# Tuning a minibinder against a Toprim domain protein

The target is a Toprim domain-containing protein from the TACK group, possibly just one domain of it: MVDEMHYEEFRKTLENLVAEAVEDVVVLVEGARDEKALRLAGVRAKIVYVSRFREAVEMMPRPRKIILLLDFDSEGMKTVKRVSRLLRQMGYEVDESYHRRLRVLKRFGITTVEALAKLLEV

The starting design is a 77-residue minibinder: SLPSTIERLMGKLAPGHRLLVYHIVHKMSQQPKSLDQQEADALAAVKKNPKKFKLGPDPEIALEAIRVTWKLKRANQ

Modelled complex:
């Protein structure tokens, strides 16, 4: 079934994220509700917010890479593009692949990382 | 067939409800419990979350999809 395949893709992507997002990786999110959702999912990486990302990344040891997990709507995609460019100009390795793969959640009506918290509370 | 029945039932759910049922099925399937207890836990998860299944007066389609899913799991054992 197509929707079951998309769920399986989401589940595998989340498992891979949890496995990779550990102490040497930083995850950049929209805000505290997204952070709560990722902690419930088991992410242990340092989490920074997009509102103050430049200050946050400059104050920490250089991570191996920065994973962008912003909203999956059109504004979130624009922000990913802008923030990715700025971070790369600052010399960081940036990973947009999780954001790209998790956009499958839009077909289920989920457009934010925060909305995952409601799924994970079951 | 049991897989066809599951597809038909899941197709009657709104997309968000399909995601929730897939999640419940996966979560309970990972528990180190009997198939009977896994099914009971999955059905209970739907019943404890009525707001998440608020389309229509009850979650009967989701419950039936779960029952048929565990029927298939038993058939494959």
């Amino acid at each position: 079934m197509v929707d079951e395949m998309h769920y399986e893709e989401f589940r595998k992507t989340l498992e891979n994220l949890v496995a990779e997002a550990v102490e040497d990786v930083v995850v950049l999110v929209e805000g505290a509700r997204d952070e709560k959702a990722l902690r419930l999912a088991g992410v242990r990486a340092k989490i920074v917010y997009v509102s103050r990302f430049r200050e946050a990344v400059e104050m920490m040891p250089r991570p191996r890479k920065i994973i962008l997990l912003l909203d999956f709507d059109s504004e979130g995609m624009k922000t990913v593009k802008r923030v990715s460019r700025l971070l790369r100009q600052m010399g960081y390795e940036v990973d947009e692949s999780y954001h790209r793969r998790l956009r499958v959640l839009k077909r289920f009506g989920i457009t934010t990382v925060e909305a995952l918290a409601k799924l994970l509370e079951v | 067939s049991l897989p066809s029945t599951i597809e038909r039932l899941m197709g009657k759910l709104a997309p968000g409800h399909r995601l929730l049922v897939y999640h419940i099925v996966h979560k309970m399937s990972q528990q180190p419990k009997s198939l009977d207890q896994q099914e009971a836990d999955a059905l209970a998860a739907v019943k404890k979350n009525p707001k998440k299944f608020k389309l229509g007066p009850d979650p009967e389609i989701a419950l039936e999809a779960i029952r048929v899913t565990w029927k298939l799991k038993r058939a494959n054992q």

## The site

The binder's second helix lies across a surface formed by both ends of the target sequence. There the target offers aromatic and aliphatic side chains (Tyr7, Phe108, Leu119, Val122) alongside charged ones (Asp3, Glu4, Arg11, Lys118).

All structures and binding outcomes here are computed, not measured. Each design is built on, and compared with, the best so far, called the working design.

## H26I

Binder His26, in helix 2, rests against target Tyr7 and Arg11. With isoleucine, the design is predicted to bind far worse. No reliable pose emerges, but a branched hydrocarbon may be a poor substitute for a flat, polar ring beside these residues.

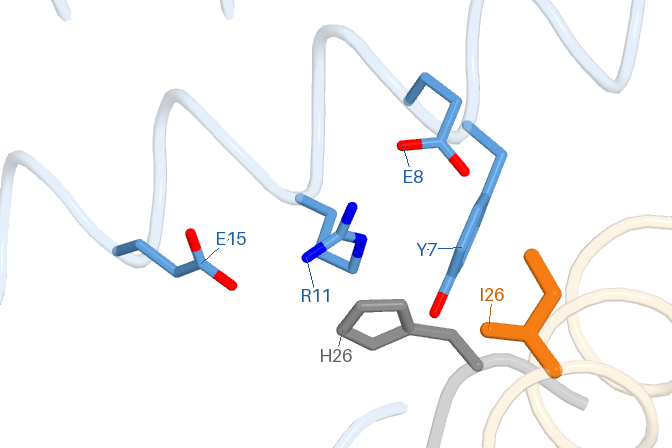
H26I with target Tyr7, Glu8, Arg11 and Glu15, showing the old side chain in gray, the new in orange and target residues in blue. Throughout, dashed lines are the polar contacts of just the one model drawn; the text goes by what most predictions agree on, which may be fewer bonds.

## P15W+N49W

Binder Pro15, in helix 2, touches target Phe108, while Asn49, in helix 3, grazes target Val122. The predicted verdict is a badly impaired binder. Its placement becomes uncertain. The tryptophans may be too bulky, though neither can be blamed individually.

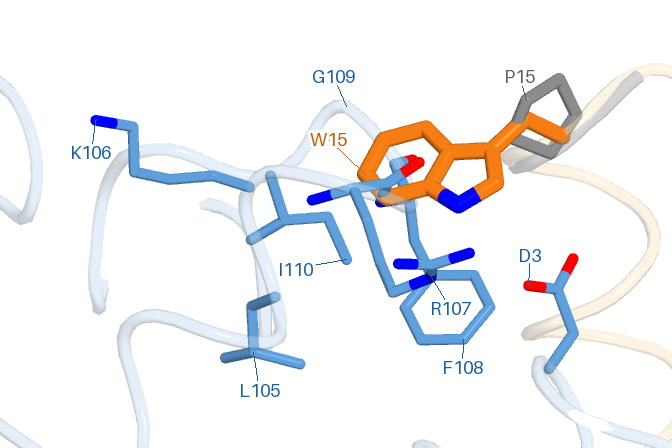
P15W laid onto the earlier pose, with target Arg107, Phe108 and Gly109.

## L19R

Binder Leu19, in helix 2, nestles among target Tyr7, Phe108 and Leu119. Modelling arginine here suggests much poorer binding. There is no dependable pose, plausibly because burying a charge among these hydrophobic groups is costly.

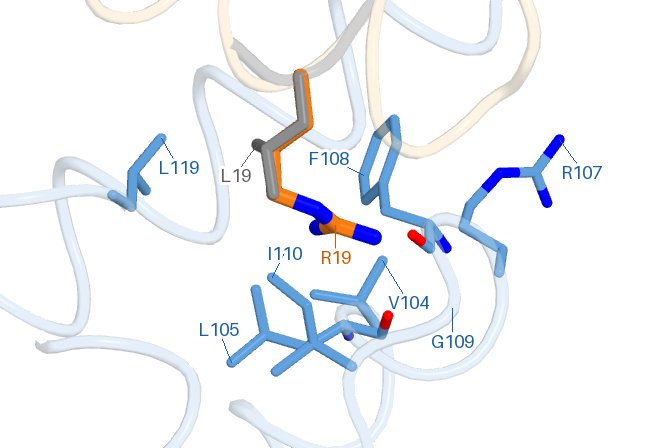
L19R laid onto the earlier pose, with target Leu105, Phe108, Ile110 and Leu119.

## L20M

Next along the binder, Leu20 contacts target Leu119 and Val122. With methionine, we'd expect binding on par with the working design's. Met20 keeps the Leu119 contact but loses Val122, so a flexible hydrophobic chain seems acceptable without offering an advantage. Leucine stays.

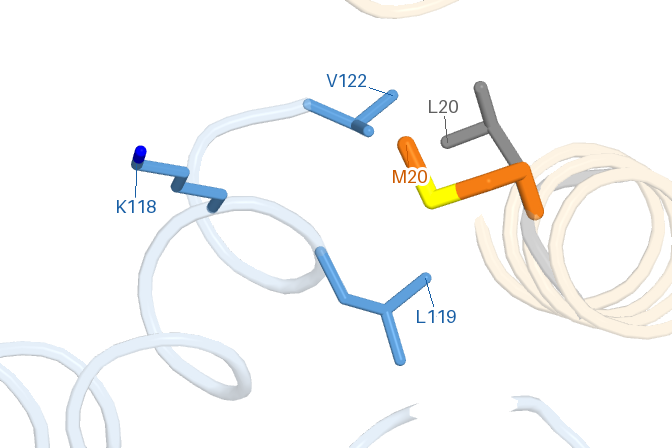
L20M with target Lys118, Leu119 and Val122.

## G16D

Binder Gly16, in helix 2, only brushes target Phe108. With aspartate, the binder's predicted hold is stronger. Asp16 forms a backbone-to-backbone hydrogen bond with Phe108. The carboxylate is not part of that bond, so the benefit may come from replacing flexible glycine and steadying the main chain. G16D joins the working design.

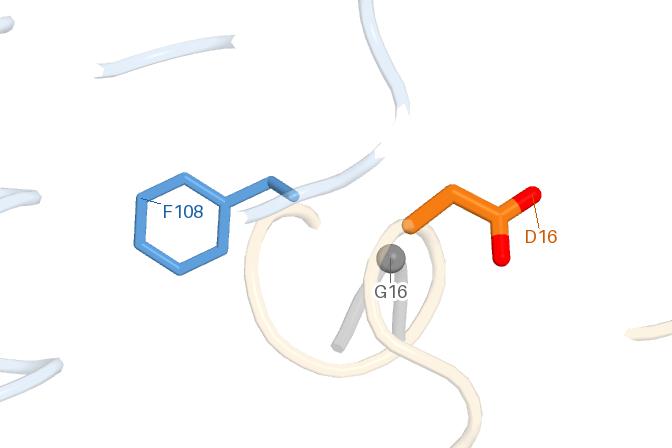
G16D with target Phe108.

## H26E

This substitution puts an acid where binder His26 meets target Tyr7 and Arg11. The design is predicted to bind far worse. It has no trustworthy pose, and any attraction to Arg11 apparently fails to make up for the lost ring.

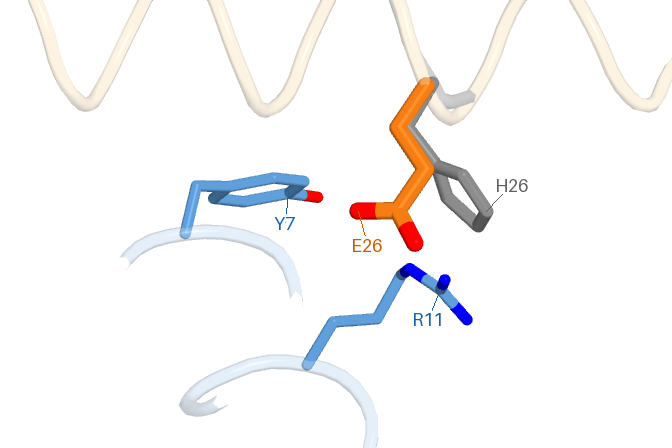
H26E laid onto the earlier pose, with target Tyr7 and Arg11.

## H23V

Binder His23, in helix 2, hydrogen-bonds to target Tyr7 and lies against both it and Leu119. The computed verdict on valine is a severely impaired binder. No clear binding arrangement remains. Valine is shorter, lacks a polar group and favors helices less, any of which could contribute.

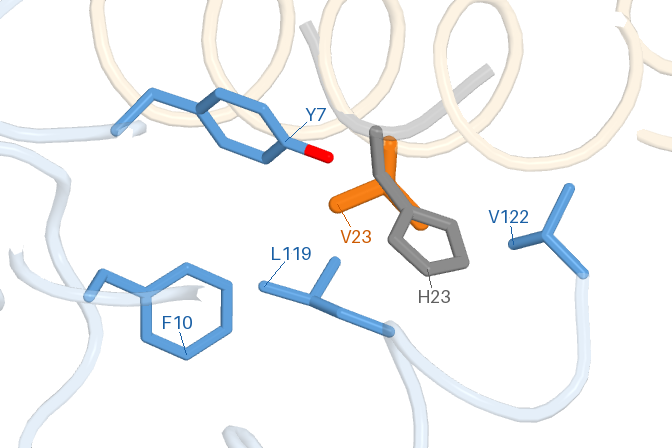
H23V with target Tyr7, Phe10, Leu119 and Val122.

## E7R+L19Q

Binder Glu7, in helix 1, skims target Met1, and binder Leu19 sits among target Tyr7, Phe108 and Leu119. Modelling the pair suggests much poorer binding. The complex cannot be placed with confidence. Polar glutamine in a hydrophobic pocket is a reasonable suspect, but its effect cannot be separated from that of E7R.

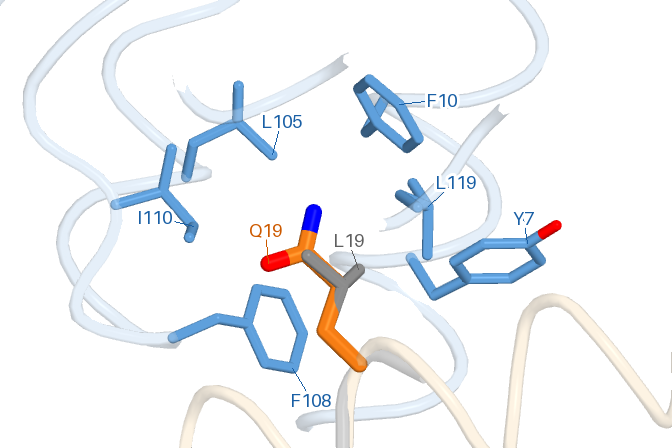
L19Q laid onto the earlier pose, with target Tyr7, Phe10, Phe108 and Leu119.

## E7D+D36E

Binder Glu7 hardly reaches target Met1, and binder Asp36, in helix 3, has no lasting target contact. With the two acids swapped, we'd expect stronger binding than the working design's.

Asp7 now rests against Met1 and hydrogen-bonds to its backbone. Glu36 remains off the interface, and binder Lys52 loses contact with target Val122. The shorter acid at position 7 may fit better, though neither substitution is tested alone. Both carry forward alongside G16D.

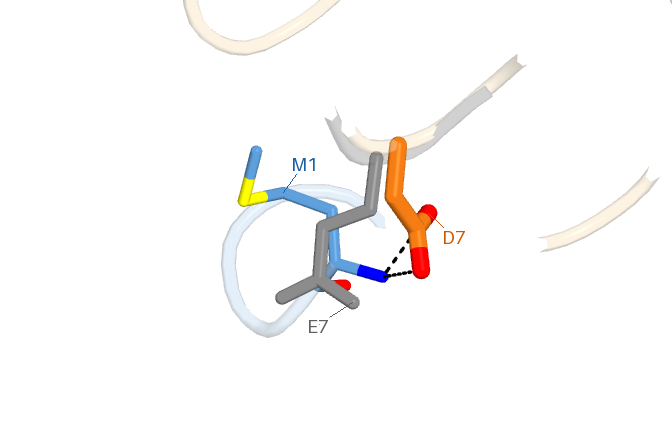
E7D with target Met1.

## L20P

Proline replaces binder Leu20, which leans on target Leu119 and Val122. The binder's predicted hold is far weaker. Pro20 scarcely reaches Leu119, and binder Arg18 loses its packing against target Asp3, although binder Lys52 gains a hydrogen bond to the backbone of target Glu121. Proline lacks a backbone NH, so it probably disturbs helix 2 as well as shrinking the hydrophobic contact.

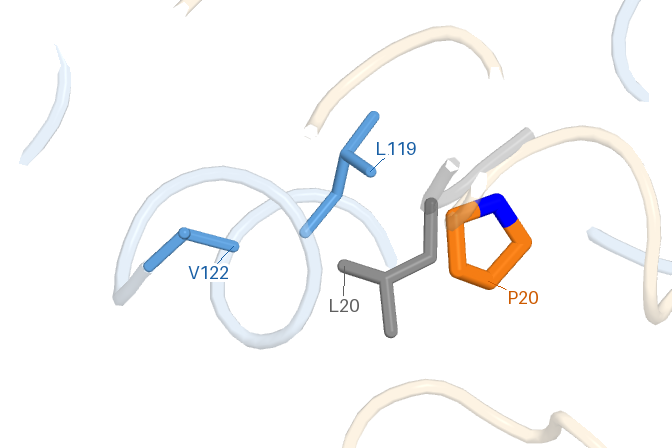
L20P with target Leu119 and Val122.

## L19Y

In the working design, binder Leu19 touches target Tyr7, Phe10, Phe108 and Leu119. The tyrosine variant is predicted to bind far worse. No convincing pose shows why, but its hydroxyl may be hard to accommodate in such nonpolar surroundings.

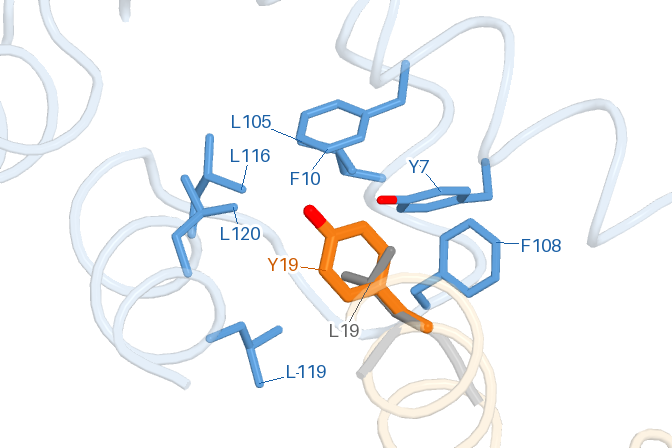
L19Y with target Tyr7, Phe10, Phe108 and Leu119.

## P15V+L20F

Binder Pro15 meets target Phe108, and binder Leu20 meets target Leu119 and Val122. The predicted verdict is a greatly impaired binder.

Val15 still touches Phe108, while Phe20 keeps only Val122. Binder Asp16 loses its hydrogen bond to Phe108, and binder Tyr22 loses contact with that residue too. Binder His23 trades target Leu119 for Leu120, and binder Met10 picks up target Met1. The helix seems to settle into a less favorable position, which either substitution could cause.

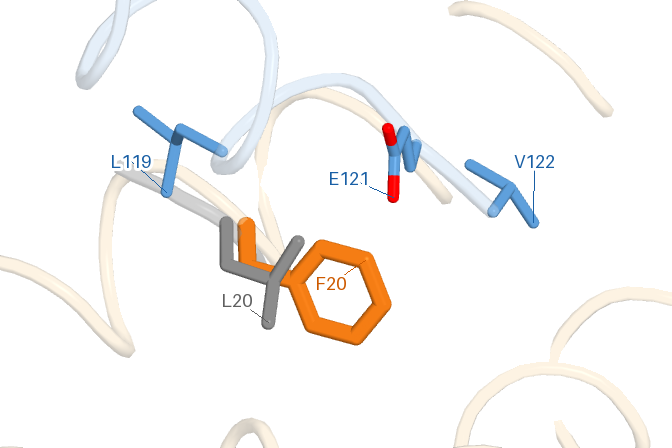
L20F with target Leu119, Glu121 and Val122.

## H26D

Aspartate takes the place of binder His26, next to target Tyr7 and Arg11. Modelling suggests poorer binding. Yet Asp26 touches Tyr7, hydrogen-bonds to it and forms a salt bridge with Arg11, so the contacts do not explain the loss. Histidine's ring may simply fit this surface better than either acid or isoleucine.

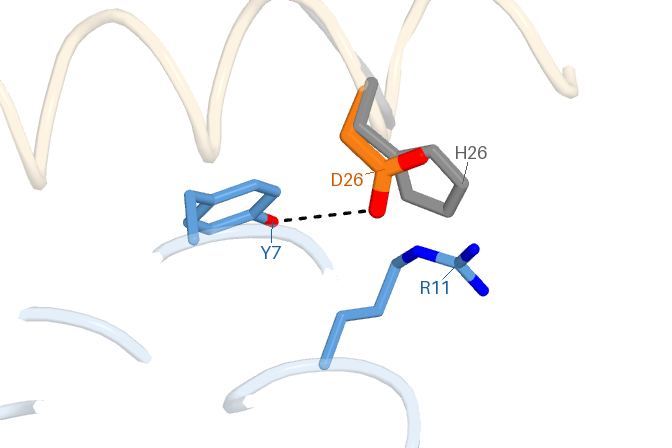
H26D with target Tyr7 and Arg11.

## Y22A

Binder Tyr22, in helix 2, spans target Asp3, Glu4, Tyr7 and Phe108, and hydrogen-bonds to the Glu4 backbone. With alanine, we'd expect far weaker binding than the working design's. The pose becomes unreliable, probably because a methyl group replaces neither the broad ring nor its hydroxyl.

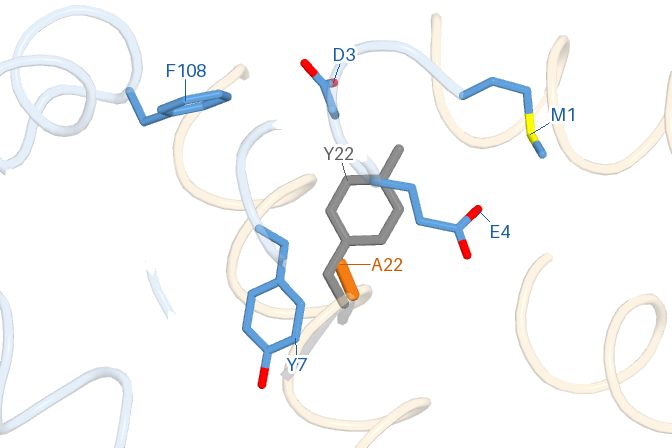
Y22A with target Met1, Asp3, Glu4, Tyr7 and Phe108.

## P15G+L19F

Binder Pro15 lies against target Phe108, which binder Leu19 also touches, along with target Tyr7, Phe10 and Leu119. The binder's predicted hold is essentially unchanged.

Phe19 keeps leucine's partners and adds target Leu105, Ile110, Leu116 and Leu120, while Gly15 only grazes Phe108. Binder His23 moves from target Leu119 to Leu120, and binder Lys52 regains target Val122. Gains at position 19 may offset losses at 15. The tolerated ring also points to the hydroxyl as tyrosine's likely problem. Neither substitution is kept.

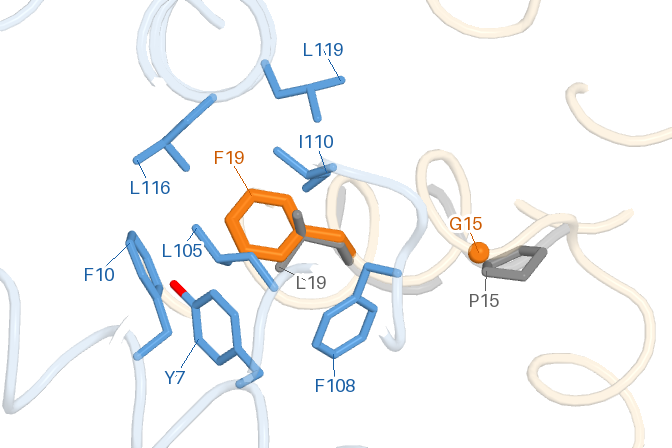
P15G+L19F with target Tyr7, Phe10, Leu105, Phe108, Ile110, Leu116 and Leu119.

## P50E

Binder Pro50, in helix 3, makes no persistent contact with the target. The glutamate variant is predicted to bind better.

Glu50 has no steady contact either, but binder His23, Asn49 and Lys52 all gain contact with target Val122, while His23 no longer lies against target Tyr7. The effect looks indirect: removing proline may let helix 3 settle around the end of the target chain. P50E is kept.

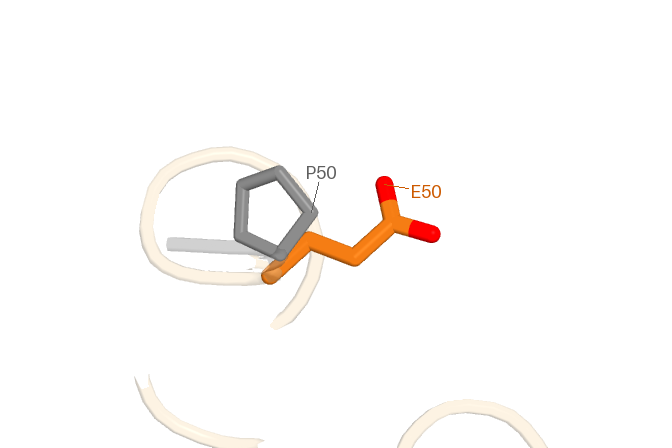
P50E, with no target residue close enough to draw.

## The final design: E7D+G16D+D36E+P50E

The best design overall has a confidently modelled interface and is predicted to bind far better than the start: SLPSTIDRLMGKLAPDHRLLVYHIVHKMSQQPKSLEQQEADALAAVKKNEKKFKLGPDPEIALEAIRVTWKLKRANQ

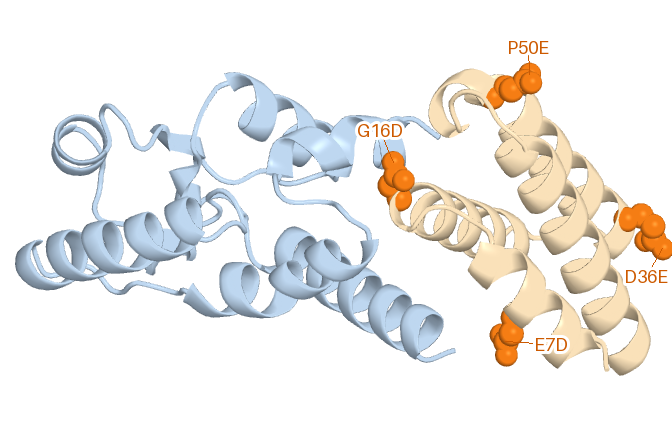
The final complex, with the target in pale blue, the binder in pale orange and the side chains of E7D, G16D, D36E and P50E as orange spheres.

## What this target wants from a binder

The predictions favor keeping the core of binder helix 2. Position 19 needs a nonpolar side chain among target Tyr7, Phe10, Phe108 and Leu119: leucine serves, and phenylalanine is tolerated alongside P15G. Position 20 suits leucine or methionine. Binder Tyr22 supplies a broad ring against target Asp3, Glu4, Tyr7 and Phe108. Histidine is favored at position 23, by target Leu119 and Val122, and at position 26, by target Tyr7 and Arg11.

The predicted gains lie around that core. They come with aspartate at binder position 16, whose backbone bonds to target Phe108, glutamate in place of proline at 50, and aspartate at 7 beside target Met1, the last tested only with D36E.

The predictions argue against charged or polar groups at binder position 19, proline at 20, and removing the rings at 22, 23 or 26, even in exchange for a salt bridge. They also disfavor the bulkier pairs P15W+N49W and P15V+L20F.